The target is a nucleotidyltransferase family protein from a Gemmatimonadales bacterium.

Target sequence: MSLLDLVAGLLGARIRFIVAGGVAGTVHGSRRVTDDLDILYDTEPGNRQALAKLLAEWHAHPRGIPAGLPFIMDVQTLWTADVLTLTTDKGLLDIFGSMKGVGTYADALPGAVKITIETGKLLSLSLQQLIAAKRAANRPKDREHLIELEALRELSGES

Starting nanobody, numbered sequentially like the target: EVQLVESGGGLVQPGGSLRLSCAASDYLKSIYIMGWYRQAPGKGREFVAAININGRTYYADSVKGRFTISRDNSKNTVYLQMNSLRAEDTAVYYCAALVARRQFSAYWGQGTQVTVSS

Modelled complex:
């Protein structure tokens, strides 16, 4: 599965989202390898319903839950859990209703960066927003990534 | 942390009944799905039954028609009514909960022994 398949499907279903995590880093010049897609999605009820429908069609299933436990991907699930780390038919997708250090889709939207790719136009966190998200998460891998991201910010002259 | 406390296990004859209880330390409405697993000696833990936040119930094929899961939100308790018990139902029964605060986390009880023996 590829990150492009995930993005194409989200765009094709007209889901409102902002790319975060490692892919957002790649947008800003990061050389770190990433194998999953992280998105900050608009929790507006219509968008949440469309996303739940798409994820159900992709047989989305959360990682790290007990084997055999029934799971239904629906709008109630998206309402119940702010963060879902999912395996789907299209690849690994982590979805965020809000992100520490950044906030909601609405909070991030004014600062988000517009990117044009072969499959369409999408939004990514700015480098500043991505740094804020990584600082707030503060896992060992985030601290390592921050070193590169801070250097990239200095080179770009952004603040 | 969610704490789960099971009760109601014991020794019963084939064809008999037992009712297991699992009391949760948090409101059941904050628990996405709650249910029961069992583990027989030398075997892996297997799914038995679950009830989700909306009251929808799920059963393993081996227990359908014999076991009924239910919940009482006022007592923060989930019940497993086990009827027509068979020797193969002998196991330690574990209460399990999937809780969504920010993201899903799984919690387990300590287990209660059910023994079906003549």
């Amino acid at each position: 599965m590829s990150l492009l398949d995930l993005v194409a499907g989200l765009l094709g279903a007209r889901i409102r989202f902002i790319v975060a995590g490692g892919v957002a880093g790649t947008v800003h010049g990061s050389r770190r390898v990433t194998d999953d897609l992280d998105i900050l999605y608009d929790t507006e009820p219509g968008n949440r319903q469309a996303l739940a429908k798409l994820l159900a069609e992709w047989h989305a299933h959360p990682r790290g839950i007990p084997a055999g436990l029934p799971f239904i991907m629906d709008v109630q699930t998206l309402w119940t859990a702010d963060v879902l780390t999912l395996t789907t038919d299209k690849g690994l997708l982590d979805i965020f209703g809000s992100m520490k250090g950044v906030g909601t889709y609405a909070d991030a939207l004014p600062g988000a960066v517009k990117i044009t790719i072969e499959t369409g136009k999408l939004l990514s966190l700015s480098l500043q927003q991505l740094i804020a998200a990584k600082r707030a998460a503060n896992r060992p891998k985030d601290r390592e990534h921050l070193i590169e991201l801070e250097a990239l910010r200095e080179l770009s002259g952004e603040s | 942390e969610v704490q789960l406390v099971e009760s109601g296990g014991g020794l019963v004859q084939p064809g008999g009944s037992l009712r297991l209880s699992c009391a949760a330390s948090d409101y059941l409405k904050s628990i996405y799905i709650m249910g029961w697993y069992r583990q027989a000696p030398g075997k892996g833990r297997e799914f038995v039954a679950a009830i989700n936040i909306n009251g929808r119930t799920y059963y393993a094929d081996s227990v359908k028609g014999r076991f009924t899961i239910s919940r009482d939100n006022s007592k923060n308790t989930v019940y497993l009514q086990m009827n027509s018990l068979r020797a193969e139902d002998t196991a330690v029964y574990y209460c399990a909960a999937l809780v969504a605060r920010r993201q899903f986390s799984a919690y387990w009880g300590q287990g209660t022994q059910v023994t079906v023996s003549s």

All structures and outcomes here are computed predictions, and none has been confirmed by experiment.

Problem: Does the replacement L98I make the nanobody bind more tightly or more loosely than the template, the best design so far and at present the starting sequence?

Solution: More loosely, by prediction. In CDR3, isoleucine touches the same target loop residues as leucine, I65 and L69. Binder F47 and F104 gain contacts, but binder Y32 loses its hydrogen bond to the backbone of target I72. Branching closer to the backbone may shift how the nanobody sits. The template keeps L98.

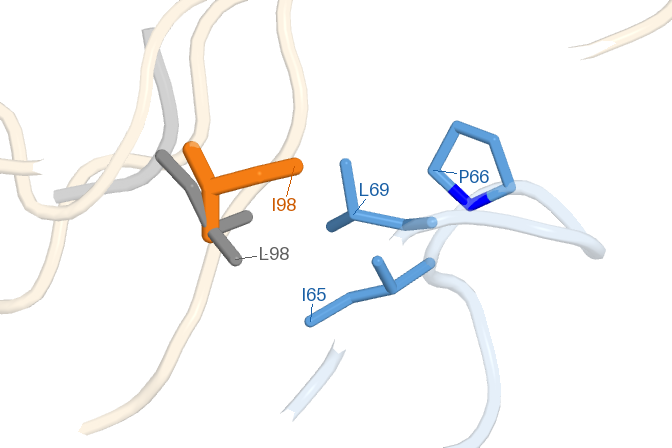
L98I beside target I65, P66 and L69, with the old side chain gray, the new one orange and target residues blue. Only one of the repeated predictions is pictured each time, with dashes for its possible hydrogen bonds; a bond that most other predictions lack is treated as absent in the text.

Problem: Can I order F104W without worrying about losing binding?

Solution: No, predicted binding drops sharply. The template's F104, in CDR3, nestles among target P62, F71, T77, A81 and L84. With tryptophan, the complex cannot be modelled reliably. The larger ring system probably overfills this mostly nonpolar site, and F104 stays.

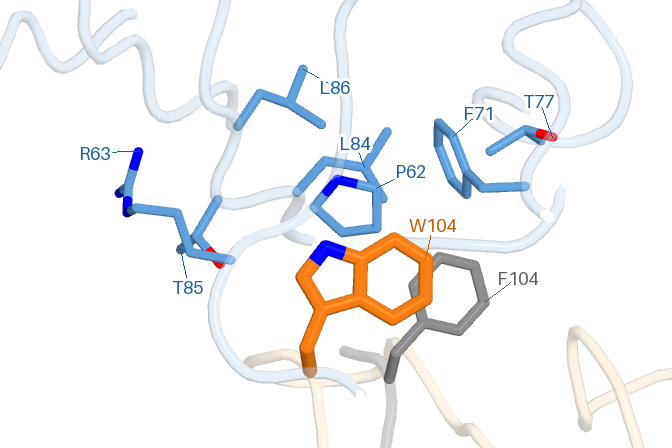
F104W among target P62, F71, T77 and L84.

Problem: Indicate whether R102F raises, lowers or preserves binding.

Solution: It lowers predicted binding. In CDR3, R102 forms a salt bridge with target D82, hydrogen-bonds to the backbone of target S98, and pairs its own backbone with target D82 and V83. Phenylalanine keeps only the packing and backbone bond with V83, while binder F104 loses touch with target T77 and A81. An uncharged ring cannot supply arginine's polar links, which likely explains why the template stays ahead.

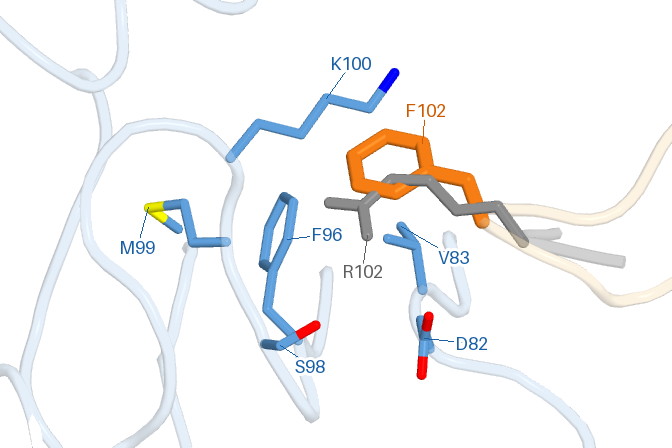
R102F near target D82, V83 and S98.

Problem: Would you tell me whether the R102L candidate binds more tightly or more loosely than the template?

Solution: The prediction is for looser binding. Like phenylalanine, leucine holds on to target V83 but gives up the links to D82 and S98. Binder N54 picks up target Q76, and binder F104 loses target T77. Hydrophobic contact alone seems a poor exchange for arginine's charge and hydrogen bonds, so R102 remains.

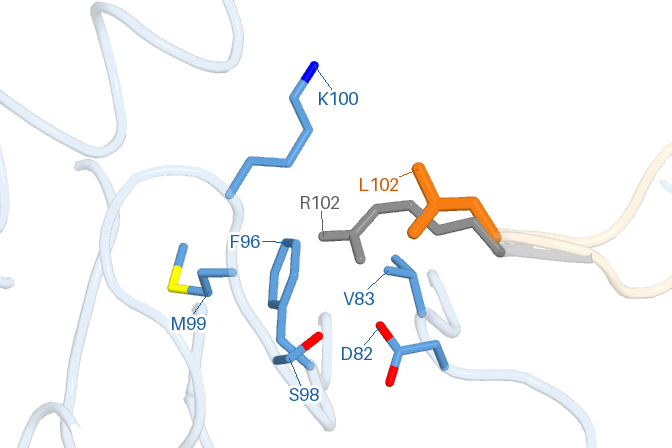
R102L near target D82, V83 and S98.

Problem: Is L98Y safe to order if I want to keep binding?

Solution: No, binding is expected to fall steeply. Binder L98 rests against target I65 and L69, whereas the tyrosine candidate has no dependable binding pose. A large ring with a polar tip may fit this spot badly. Together with isoleucine, this suggests that leucine's shape matters, and the template retains it.

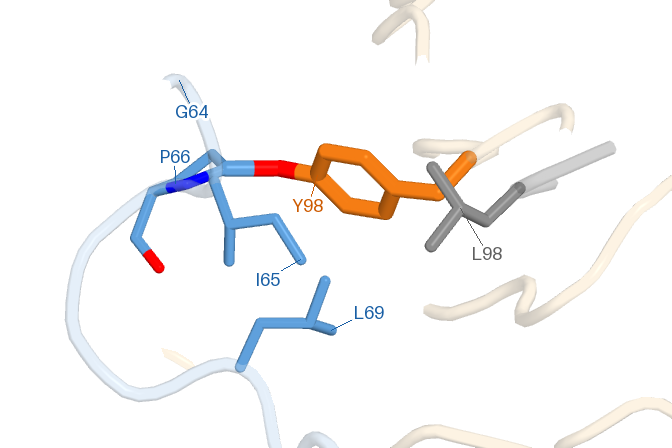
L98Y beside target G64, I65, P66 and L69.

Problem: State whether R56T and R102K together raise, lower or preserve binding.

Solution: They lower it in the prediction. Binder R56, in CDR2, only grazes target I72, while R102 engages target D82, V83 and S98. The candidate's placement is too uncertain to show new contacts. Lysine keeps the positive charge but lacks arginine's flat, branched hydrogen-bonding tip, which could matter, though the loss cannot be assigned to either replacement. Neither is kept.

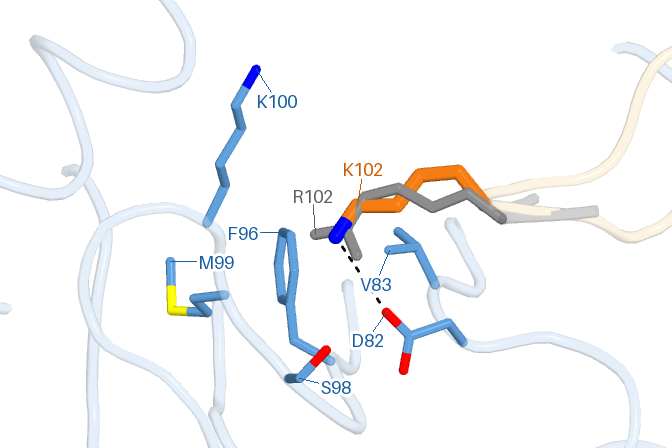
R102K near target D82, V83 and S98.

Problem: Compared with the template, is the I33R candidate a tighter or a looser binder?

Solution: A much looser one, as modelled. Binder I33, in CDR1, lies against target L69 and P70, and with arginine no convincing pose emerges. A long, charged side chain is presumably ill suited to this nonpolar patch. The template is unchanged.

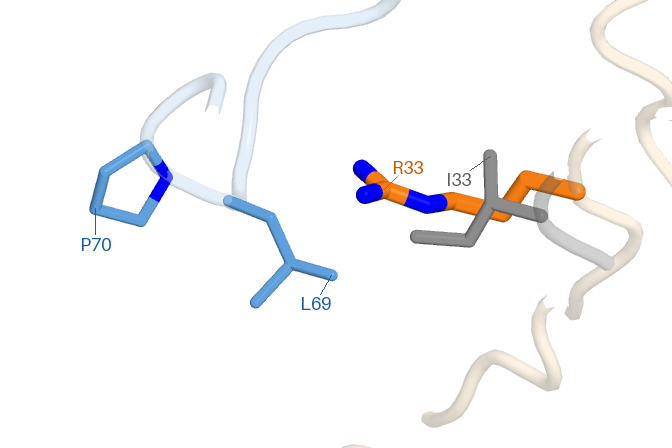
I33R beside target L69 and P70.

Problem: Can I order I33V with N52H and count on keeping binding?

Solution: Yes, binding is predicted to improve. The smaller valine still touches target L69 and P70. In CDR2, N52 has no consistent contact, but histidine lays its ring against target I72. Binder Y37 gains packing on target L69, while binder F47 loses target P70 and binder L98 loses target L69. The added contact with I72 may help, but neither replacement is tested alone. Both enter the template.

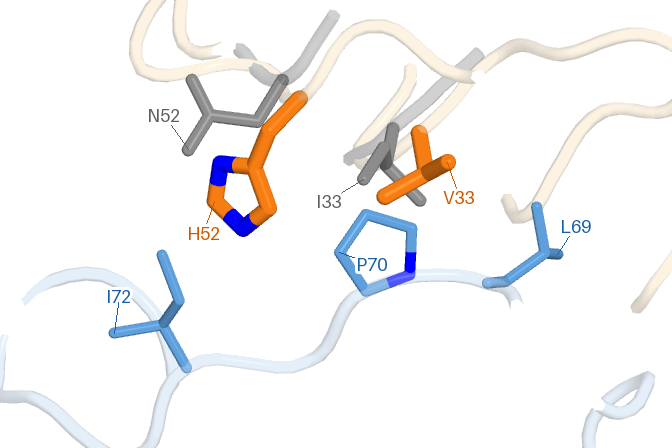
I33V and N52H beside target L69, P70 and I72.

Problem: Indicate whether Y32N combined with R102G raises, lowers or preserves binding.

Solution: The pair greatly lowers computed binding. Binder Y32, in CDR1, presses against target F71 and T77 and hydrogen-bonds to T77 and the I72 backbone. Asparagine removes that ring, and glycine removes the side chain that reaches target D82 and S98. No reliable pose remains. Either loss could contribute, and the template takes neither replacement.

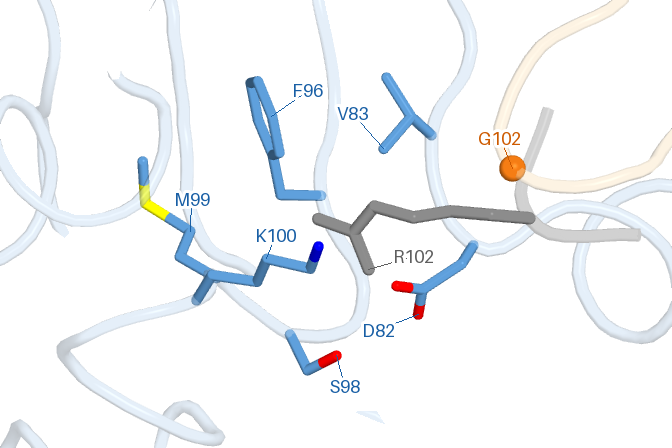
R102G near target D82, V83 and S98.

Problem: Would you say the Y32V candidate binds more tightly or more loosely than the template?

Solution: Far more loosely, according to the prediction. Valine still touches target F71 but loses the packing on T77 and tyrosine's hydrogen bonds. Binder H52 and N54 find new hydrogen bonds and F47 regains target P70, but binder V33, A100 and R102 all shed contacts. A short side chain without a polar group apparently cannot anchor this site, so Y32 stays.

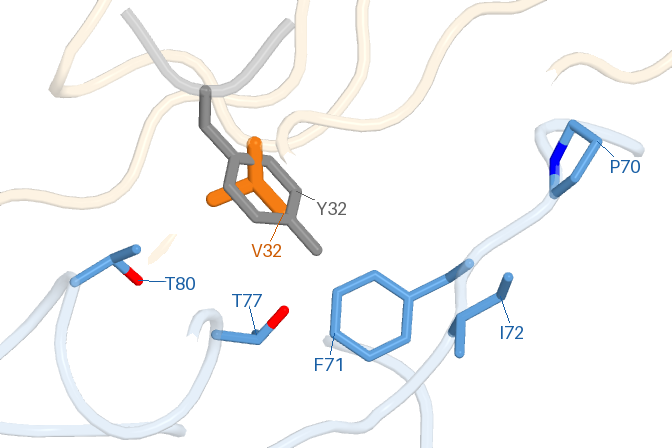
Y32V near target F71, I72, T77 and T80.

Problem: May I order M34I without fear of losing binding?

Solution: Yes, modelled binding improves. Neither methionine nor isoleucine at this CDR1 position makes lasting contact with the target. Elsewhere, binder Y32 gains contact with target T80, and binder F47 with target P70. This position usually faces a nanobody's core, so isoleucine may act by adjusting the neighbouring loop, though the contacts do not establish that. M34I joins the template.

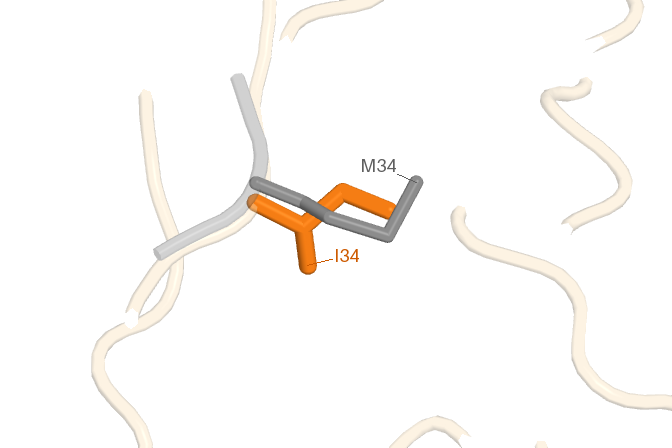
M34I, with no target residue close enough to be drawn.

Problem: Say whether Y58L raises, lowers or preserves binding.

Solution: It is predicted to lower it. In CDR2, both tyrosine and leucine touch target P70, and nothing else changes, so the contacts leave the drop unexplained. Aromatic rings often stack well on proline, which may be what leucine lacks. The template keeps Y58.

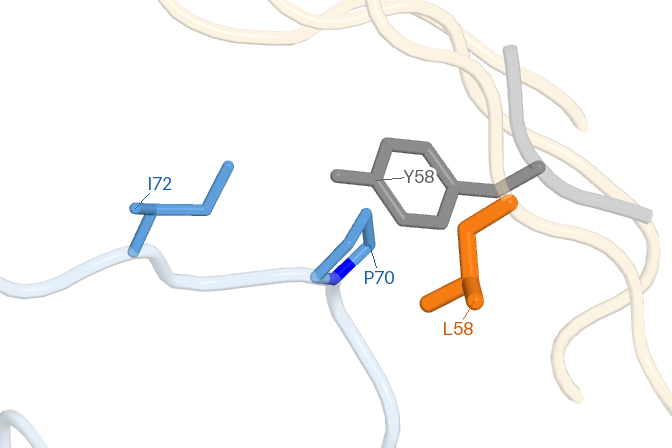
Y58L beside target P70 and I72.

Problem: Could you tell me whether A106L tightens or loosens binding relative to the template?

Solution: It tightens predicted binding. Alanine and leucine at this CDR3 position both meet target P66, but leucine offers more nonpolar surface. Binder Y37, in the framework, also gains a hydrogen bond to the P66 backbone. Fuller packing plausibly steadies this target loop against the nanobody, and A106L is carried into the template.

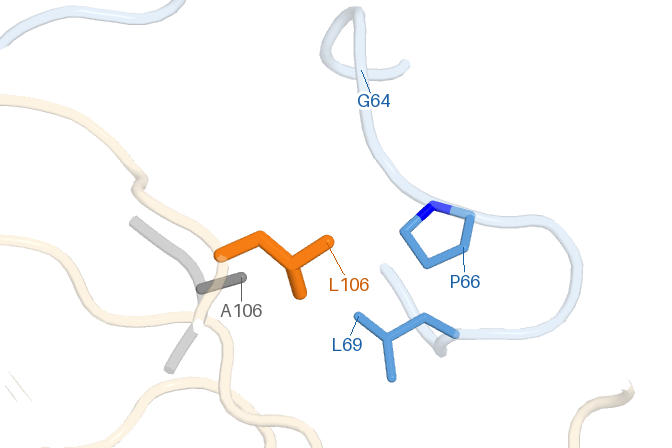
A106L beside target G64, P66 and L69.

Problem: Can I order Y32W without putting binding at risk?

Solution: No, a large drop is predicted. Tryptophan lies along target helix residues Q76, T77 and T80, but loses tyrosine's contact with F71 and its hydrogen bonds to I72 and T77. Binder H52 also loses target P70, and binder A100 loses target A81. The bulkier ring seems unable to take tyrosine's place between loop and helix, so Y32 remains.

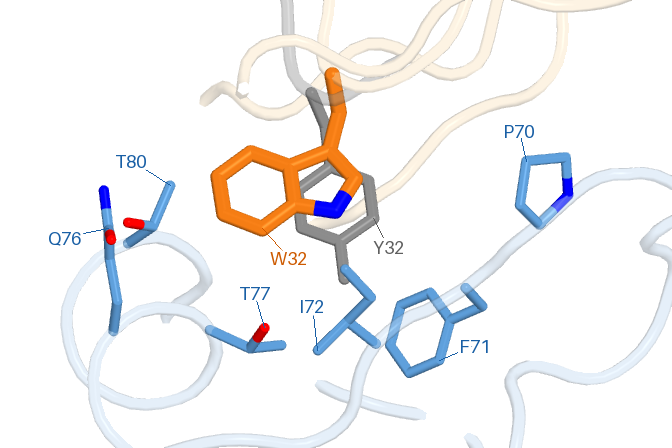
Y32W near target F71, I72, Q76, T77 and T80.

Problem: Indicate whether Y32H raises, lowers or preserves binding.

Solution: It lowers expected binding substantially. Histidine keeps the contact with target F71 and the hydrogen bond to the I72 backbone, but no longer reaches T77. Binder F104 gains target P62, while binder H52, L98 and A100 lose contacts. Valine, tryptophan and histidine all forfeit the hydrogen bond to T77, suggesting that tyrosine's reach and hydroxyl both matter. The template keeps Y32.

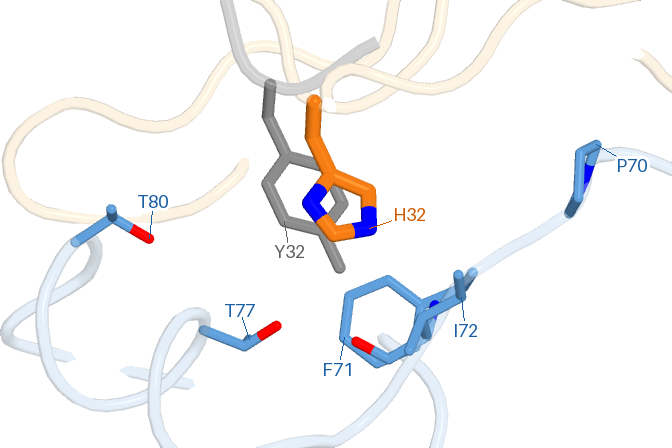
Y32H near target F71, I72, T77 and T80.

The best design overall carries I33V, M34I, N52H and A106L. It is predicted to bind far better than the starting nanobody, with a confidently modelled interface.

Final sequence: EVQLVESGGGLVQPGGSLRLSCAASDYLKSIYVIGWYRQAPGKGREFVAAIHINGRTYYADSVKGRFTISRDNSKNTVYLQMNSLRAEDTAVYYCAALVARRQFSLYWGQGTQVTVSS

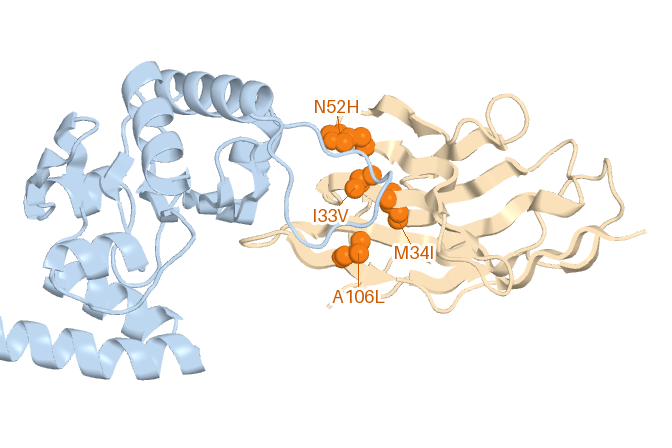
The final complex, with the target pale blue, the binder pale orange and the side chains that differ from the start as orange spheres.

Against this target, the predictions favor close nonpolar coverage of the loop from I65 to I72. On the binder, that means leucine at 98 against target I65 and L69, leucine at 106 and W108 against target P66, and a compact hydrophobic residue at 33 against target L69 and P70. The binder's F47 and Y58 add rings around target P70, and its Y37 hydrogen-bonds to the loop's backbone. Histidine at binder position 52 is favored in combination with V33, and isoleucine at 34 appears to help indirectly.

The predictions also favor keeping the binder's anchors: tyrosine at 32 to link target F71, I72 and T77, phenylalanine at 104 among target F71, T77, A81 and L84, and arginine at 102 to reach target D82 and S98. They disfavor larger aromatics at binder positions 32, 98 and 104, shorter side chains at 32, isoleucine at 98, arginine at 33, leucine at 58 and hydrophobic replacements at 102.